User: How does a binder grip a surface of small, mostly nonpolar side chains while also accommodating the charges and backbone groups around them? The target is a bacterial HU family DNA-binding protein.

Target sequence: MDRTTSWERRGRPFPVDGRGCREAGALGADIPSLRPERQTTMNKQELIDSVADGAELTKADAGRAVDAVVSTISDALRAGEKVAITGFGSFEVRERAARTGRNPQTGATMQVPASKAPAFKAGKGLKDAVR

Starting minibinder: DSERAVRVGAMLAQILLDLARLVKSKRLKRILLRVLRRIANNSKSPRVKRIFRRAARIVRRMVERTPVGPDDADDDQ

This is the structural model for those sequences.
């Protein structure tokens, strides 16, 4: 009979000082080091696998689709274009202009070159999905 | 053919189609077209095949209407 009262430690078996491991008291068990960093993010292969499963595609076809999406967005941003995906959001390049700065070693002025960075702006559909 | 697979496939096809509309490059449109065609050819679901074939036909027409490179070529006069 497993009348455990461990609902309070749901999803986090870190028995540091957390005291969630009542049933394990008899084990004297080797307490592993802190749980390895587990990302809550999905990596590319996991995304491909989810797309393949959800659309009933082969993993190869899902991988081609995901690769094409990513590389198409990258190439468009490299060409200075925005990419808007309906119901999701948009990608763009933001620029910081070149400016004059000072060399901290000599005190002389020097050029600080312009810089560019990609950015994403979530659309309404995505914002609503996470609310 | 599950209904979920048809819906998820339709969303994927729509994303690829939207990207093909947005990019200016004929080369990028051709890449997207190739992906749509491979999925249609390899899908075992008749409804998913039809979704991706339709999207591919639309993108093919976009490719045919897109000039090669910036229009560059018309000014040698």
């Amino acid at each position: 009979m497993d009348r455990t009262t461990s609902w309070e430690r749901r999803g986090r078996p870190f028995p540091v000082d957390g005291r969630g491991c009542r049933e394990a008291g008899a084990l004297g068990a080797d307490i592993p080091s802190l749980r390895p960093e587990r990302q809550t993010t999905m990596n590319k292969q996991e995304l491909i696998d989810s797309v393949a499963d959800g659309a009933e595609l082969t993993k190869a076809d899902a991988g081609r689709a995901v690769d094409a999406v990513v590389s198409t967005i990258s190439d468009a941003l490299r060409a200075g274009e925005k990419v808007a995906i309906t119901g999701f959001g948009s990608f763009e390049v933001r620029e910081r202009a070149a400016r004059t700065g000072r060399n901290p070693q000599t005190g002389a002025t020097m050029q600080v070159p312009a810089s560019k960075a990609p950015a994403f702006k979530a659309g309404k559909g995505l914002k609503d999905a996470v609310r | 053919d599950s209904e979920r697979a048809v819906r998820v496939g339709a969303m994927l096809a729509q994303i690829l189609l939207d990207l093909a509309r947005l990019v200016k490059s004929k080369r990028l449109k051709r890449i997207l077209l190739r992906v749509l065609r491979r999925i249609a050819n390899n899908s075992k679901s008749p409804r998913v095949k039809r979704i991706f074939r339709r999207a591919a036909r639309i993108v093919r027409r976009m490719v045919e209407r897109t000039p090669v490179g910036p229009d560059d070529a018309d000014d040698d006069q």

Expert: It has to fit closely against the alanines and valines of the target's helices and strands, and give partners to any polar groups it shields from water. All structures and outcomes here are computed predictions, not laboratory measurements.

User: Take the start as the reference, replaced whenever a step improves on it. What does the change p.Ile39Tyr do?

Expert: Ile39, in the binder's second helix, rests against target Leu57 and Asp61. Tyrosine is expected to hurt. No reliable pose emerges, so crowding by the larger ring is only a possible explanation.

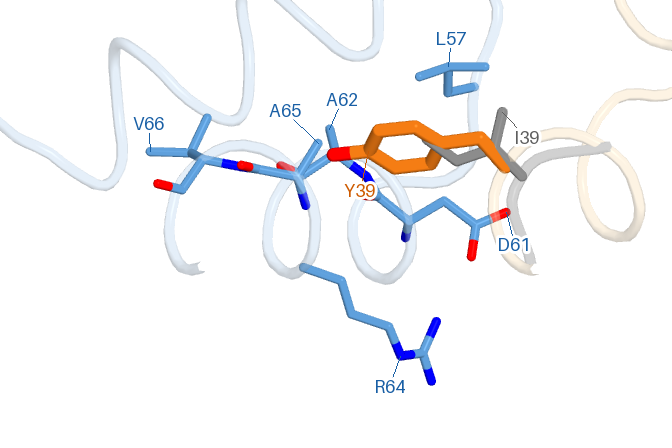
The p.Ile39Tyr variant laid onto the reference pose, with the old side chain gray, the new one orange and target residues, including Leu57 and Asp61, blue. Here and below, any dashes link polar atoms that lie close in one sampled model; a bond that most other predictions lack is treated as absent in the text.

User: What about p.Ile31Arg?

Expert: Ile31, also in the second helix, has no consistent contact with the target. Predicted binding is improved, and this variant becomes the reference. Arg31 hydrogen-bonds to target Ser71 and forms a salt bridge with Asp75. Its length and positive charge probably let it use polar partners that isoleucine cannot.

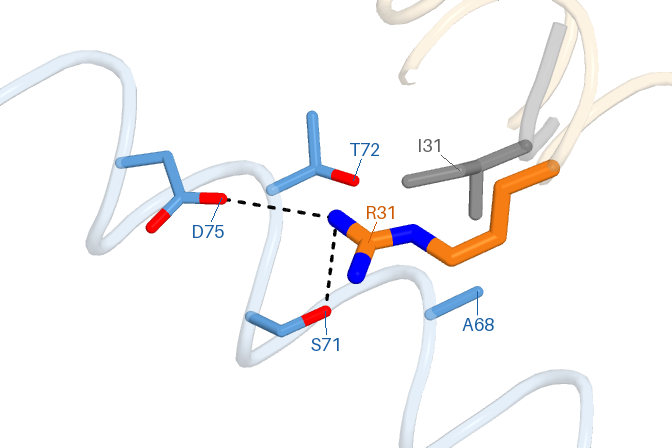
The change p.Ile31Arg beside target Ser71 and Asp75.

User: And p.Val35Thr, one turn along?

Expert: Val35 lies against target Arg64 and Ala65. Threonine underperforms in silico. It keeps Ala65 but loses Arg64, and binder Ile39 parts from target Asp61. Threonine is nearly valine's shape, so the likely cost is a hydroxyl where a methyl group fits better.

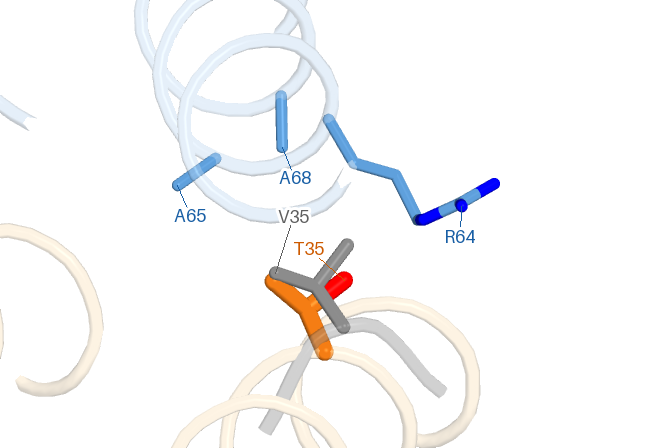
The change p.Val35Thr with target Arg64, Ala65 and Ala68.

User: How does p.Val23Ile fare?

Expert: Val23, in the loop between the binder's helices, only grazes target Thr72. Predicted binding is weaker with isoleucine. The longer side chain does settle against Thr72, so the contacts leave the decline unexplained.

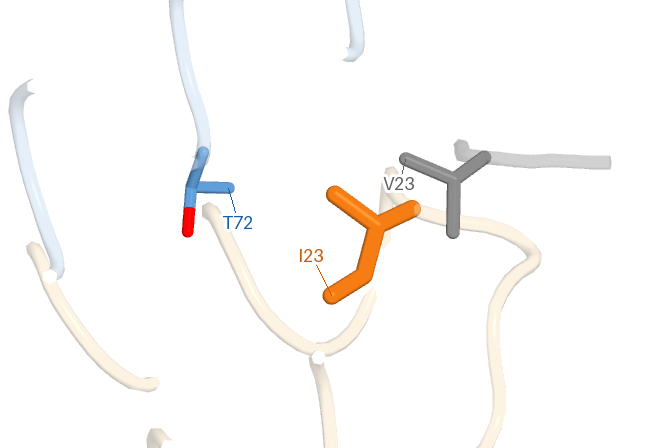
The change p.Val23Ile next to target Thr72.

User: What happens with p.Leu19Trp?

Expert: Leu19, in the binder's first helix, touches target Val69 and Thr72. Tryptophan is predicted to be very damaging. The variant cannot be placed with confidence; its double ring may be too large for the space leucine occupies.

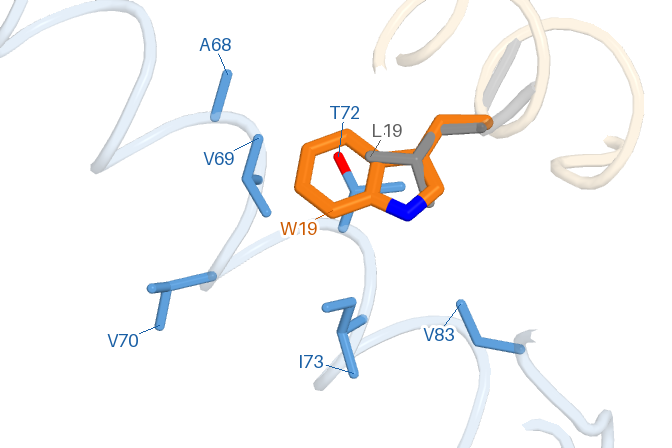
The p.Leu19Trp variant laid onto the reference pose, near target Val69, Thr72 and Ile73.

User: What does p.Ile39Leu do?

Expert: Binder Ile39 still contacts target Leu57 and Asp61. Leucine reduces predicted binding. It meets the same residues, so the contacts offer no explanation, though moving the side chain's branch point may alter the fit.

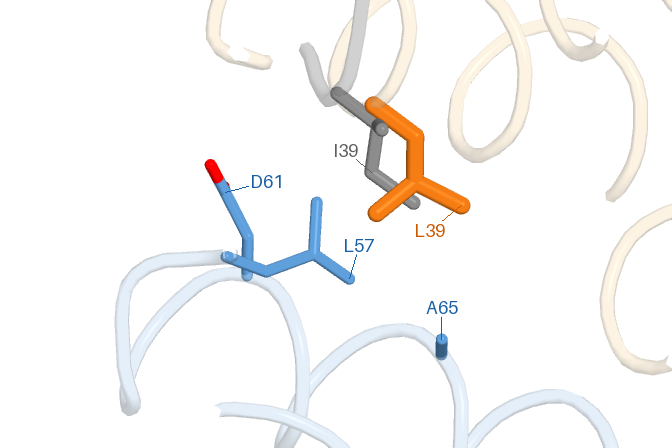
The change p.Ile39Leu with target Leu57, Asp61 and Ala65.

User: And p.Leu19Phe?

Expert: This replaces the leucine lying against target Val69 and Thr72. Predicted binding is much weaker. As with tryptophan, there is no dependable pose, which suggests that a rigid aromatic ring suits this position poorly.

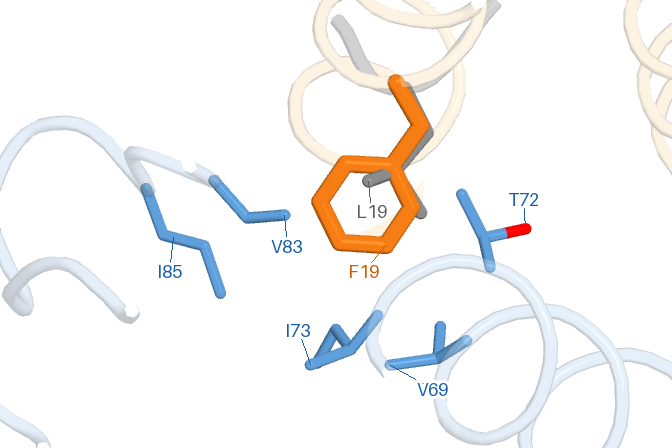
The change p.Leu19Phe among target Val69, Thr72, Ile73 and Val83.

User: What comes of p.Leu22Ser?

Expert: Leu22, at the end of the binder's first helix, leans on Val83 in a target strand. Serine is expected to help greatly, and it joins Arg31 in the reference. Ser22 still touches Val83 and adds a hydrogen bond to the backbone of target Ala84. Nearby, binder Asp18 gains contact with target Ile85 and a hydrogen bond to the Thr86 backbone, while binder Leu19 trades target Thr72 for Ile73. A small polar side chain plausibly lets the helix sit closer to the strand and satisfy its backbone groups.

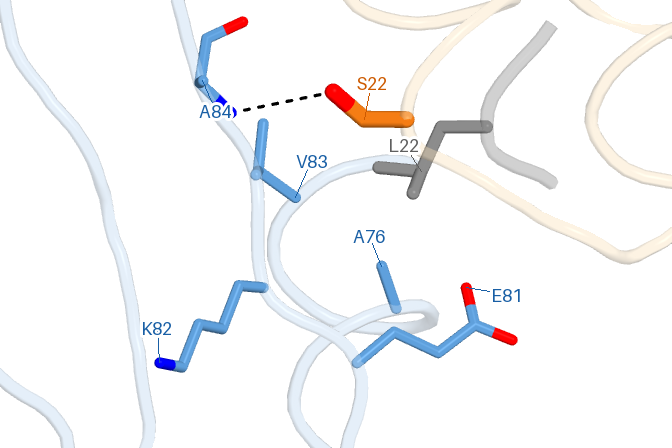
The change p.Leu22Ser beside target Val83 and Ala84.

User: How about p.Leu16Tyr?

Expert: Leu16, in the first helix, makes only glancing contact with target Val69. Tyrosine outperforms it in silico and is carried forward. Tyr16 lies against target Ala65 and Val69 and hydrogen-bonds to the Ala65 backbone, although binder Leu12 loses its contact with that alanine. Alanine's small side chain probably leaves room for a ring that covers nonpolar surface and brings a hydroxyl to the backbone.

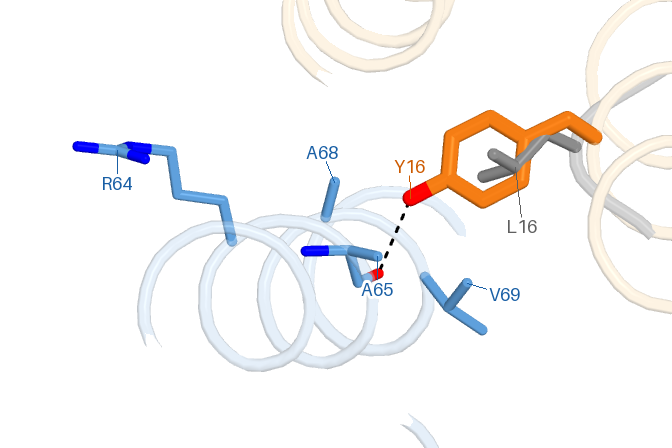
The change p.Leu16Tyr with target Ala65, Ala68 and Val69.

User: What does p.Ile39Tyr do in this new reference?

Expert: Here binder Ile39 touches just target Leu57. Predicted binding is sharply reduced. Tyr39 leaves Leu57 for target Asp61 and Ala65, hydrogen-bonding to the latter's backbone. Binder Tyr16 shifts its packing from Ala65 to target Ala68, binder Val35 loses Ala65, and binder Arg31 loses a hydrogen bond to the target's Ser71 backbone. The new ring seems to compete for a spot its neighbours already use.

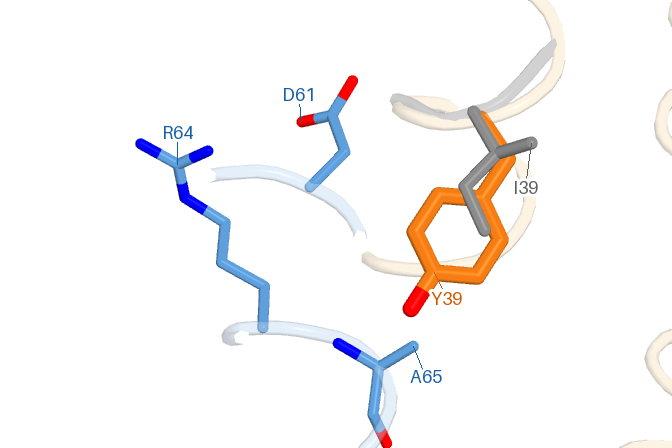
The change p.Ile39Tyr near target Asp61 and Ala65, with the old binder laid onto the new pose.

User: And p.Val35Trp?

Expert: Binder Val35 now sits on target Ala65. Tryptophan is expected to hurt badly. It reaches target Leu57, Arg64 and Ala65 and hydrogen-bonds to the Asp61 backbone. However, binder Ala5 and Asn42 lose their packing against target Ala55 and Asp61 respectively, and binder Arg31 loses its bond to the Ser71 backbone. Although binder Tyr16 gains target Ala68, the bulk probably levers other parts of the interface apart.

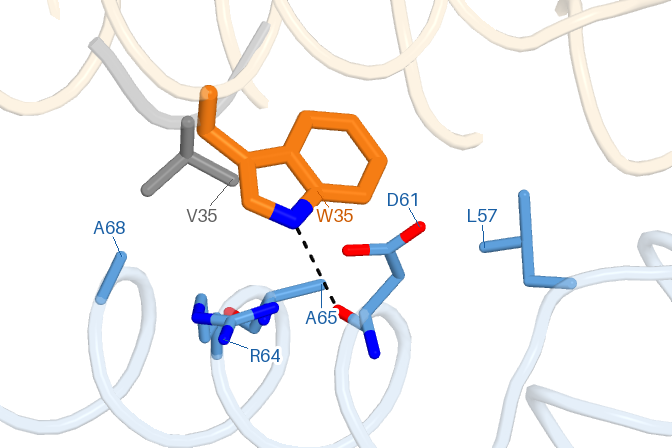
The change p.Val35Trp among target Leu57, Asp61, Arg64 and Ala65.

User: What about p.Gln77Asp?

Expert: Gln77 ends the binder's tail and has no lasting contact with the target. Predicted binding is essentially unchanged, so the reference keeps glutamine. Aspartate finds no steady partner either, presumably why the added charge matters little.

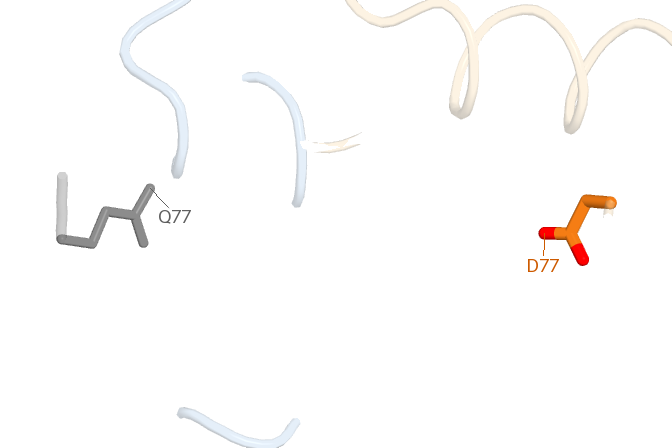
The change p.Gln77Asp, with the old binder laid onto the new pose and no target residue close enough to draw.

User: How does p.Tyr16Arg compare?

Expert: Binder Tyr16 covers target Ala65 and Val69 and bonds to the Ala65 backbone. Arginine underperforms by a wide margin in silico. No trustworthy pose results, but a flexible, charged side chain is probably a poor substitute for a ring on this nonpolar patch.

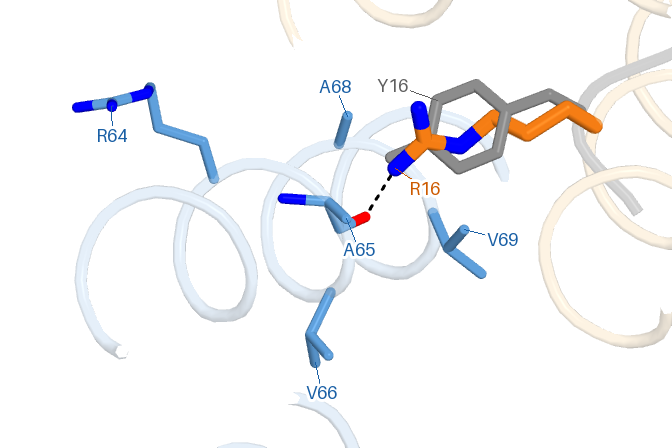
The change p.Tyr16Arg near target Arg64, Ala65 and Val69.

User: What follows from p.Leu19Gln?

Expert: Binder Leu19 now nestles against target Val69 and Ile73. Glutamine is predicted to be damaging. It touches Val69 and Thr72 and hydrogen-bonds to the Val69 backbone, but gives up Ile73. Binder Tyr16 gains target Ala68, while binder Ser2 and Ala5 lose their links to target Glu56 and Ala55 respectively. The new hydrogen bond apparently does not repay the lost nonpolar fit.

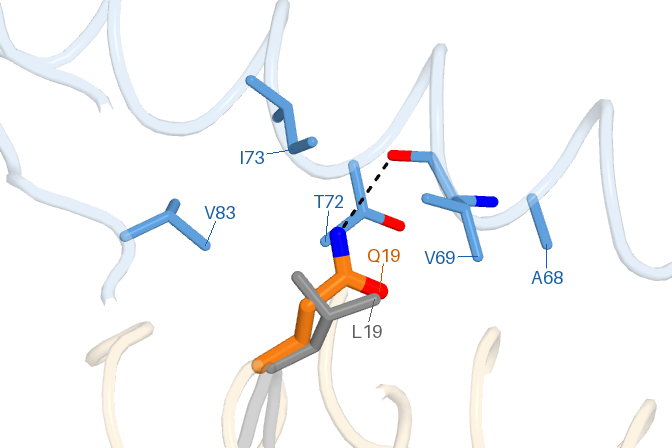
The change p.Leu19Gln with target Val69, Thr72 and Ile73.

User: And p.Leu19Phe, now that the binder has Ser22 and Tyr16?

Expert: The leucine's partners are again target Val69 and Ile73. Predicted binding is far weaker. Phenylalanine keeps both and adds target Thr72, Val83 and Ile85, so the contacts alone do not explain the result. The ring may be wedged among these residues with too little room.

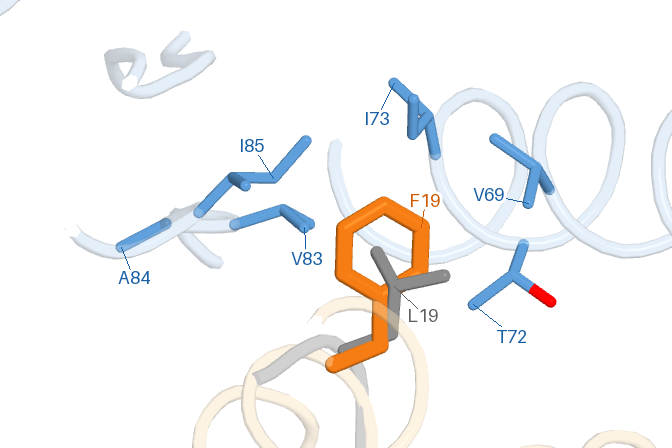
The change p.Leu19Phe among target Val69, Ile73, Val83 and Ile85, with the old binder laid onto the new pose.

User: What does p.Ile15Val do?

Expert: Ile15, in the binder's first helix, meets Ile85 on the target strand. Valine is predicted to be tolerated, with no clear gain, and the reference stays as it is. Val15 still reaches Ile85, so isoleucine's extra carbon appears dispensable.

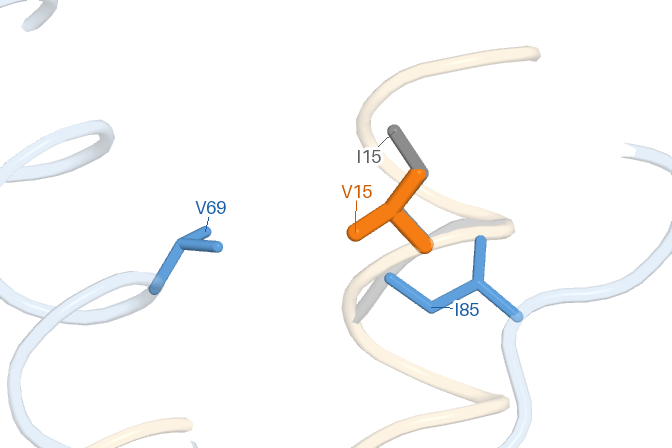
The change p.Ile15Val beside target Val69 and Ile85.

User: How about p.Leu19Asp?

Expert: This step removes the leucine that contacts target Val69 and Ile73. It is expected to hurt severely. Asp19 touches only target Thr72. Binder Ile15 picks up Val69, but binder Ala5 and Asn42 lose their packing on target Ala55 and Asp61. Stripping water from a carboxylate in nonpolar surroundings is costly, which may explain why aspartate fares worse than neutral glutamine.

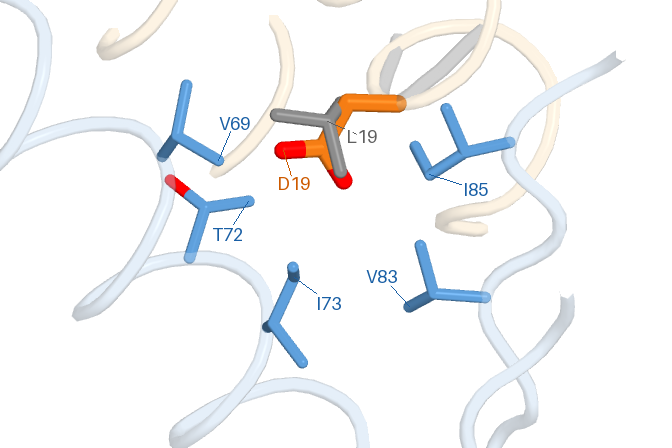
The change p.Leu19Asp with target Val69, Thr72 and Ile73.

User: And p.Arg38Ser?

Expert: Arg38, in the binder's second helix, lies against target Arg64, bringing positive charges close together. Predicted binding is about the same, and the reference retains arginine. Ser38 hydrogen-bonds to target Asp61 and Arg64, while binder Arg31 gains target Ala68 and binder Val35 gains Arg64. These contacts do not explain the lack of benefit; perhaps water already softens the repulsion and competes for the hydrogen bonds.

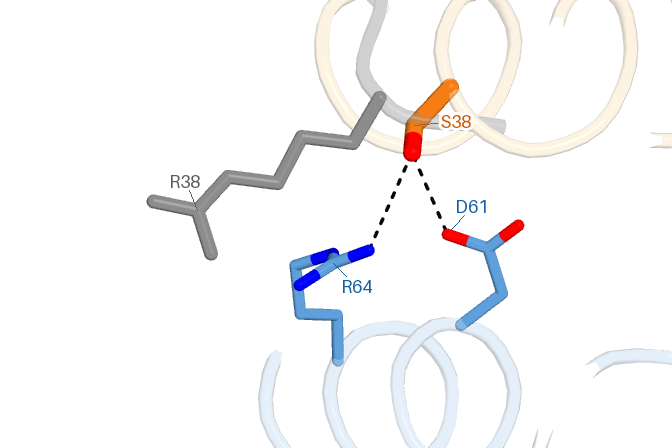
The change p.Arg38Ser beside target Asp61 and Arg64.

User: Which variant ranks highest overall?

Expert: The one combining p.Leu16Tyr, p.Leu22Ser and p.Ile31Arg. Its predicted binding is much stronger than the start's, and its interface is modelled with confidence.

Its sequence: DSERAVRVGAMLAQIYLDLARSVKSKRLKRRLLRVLRRIANNSKSPRVKRIFRRAARIVRRMVERTPVGPDDADDDQ

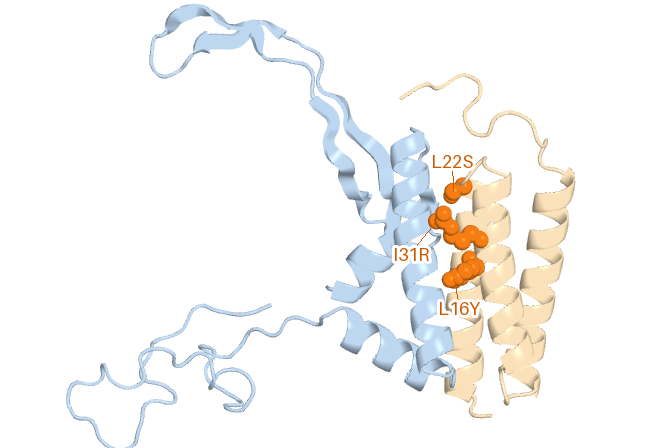
The whole final complex, with the target pale blue, the binder pale orange and side chains that differ from the start as orange spheres.

User: So what does this target want from a binder?

Expert: The predictions favor a closely fitted nonpolar centre with polar anchors around it. In the centre, they prefer binder Leu19 against target Val69 and Ile73, Val35 against target Ala65, and Ile39 against target Leu57. Tyrosine at binder position 16 both covers the target helix and bonds to its backbone, while either isoleucine or valine serves at 15. Around these, they favor a small hydrogen-bonding serine at 22 beside the target strand, and a long, positive arginine at 31 facing target Ser71 and Asp75. The changes at binder positions 38 and 77 make little predicted difference.

They disfavor aromatic rings at binder positions 19, 35 and 39, polar replacements at 19 and 35, and arginine at 16. Even leucine at 39 and isoleucine at 23 are expected to hurt. Across this site, the predictions favor side chains that fit without displacing their neighbours over those that simply touch more of the target.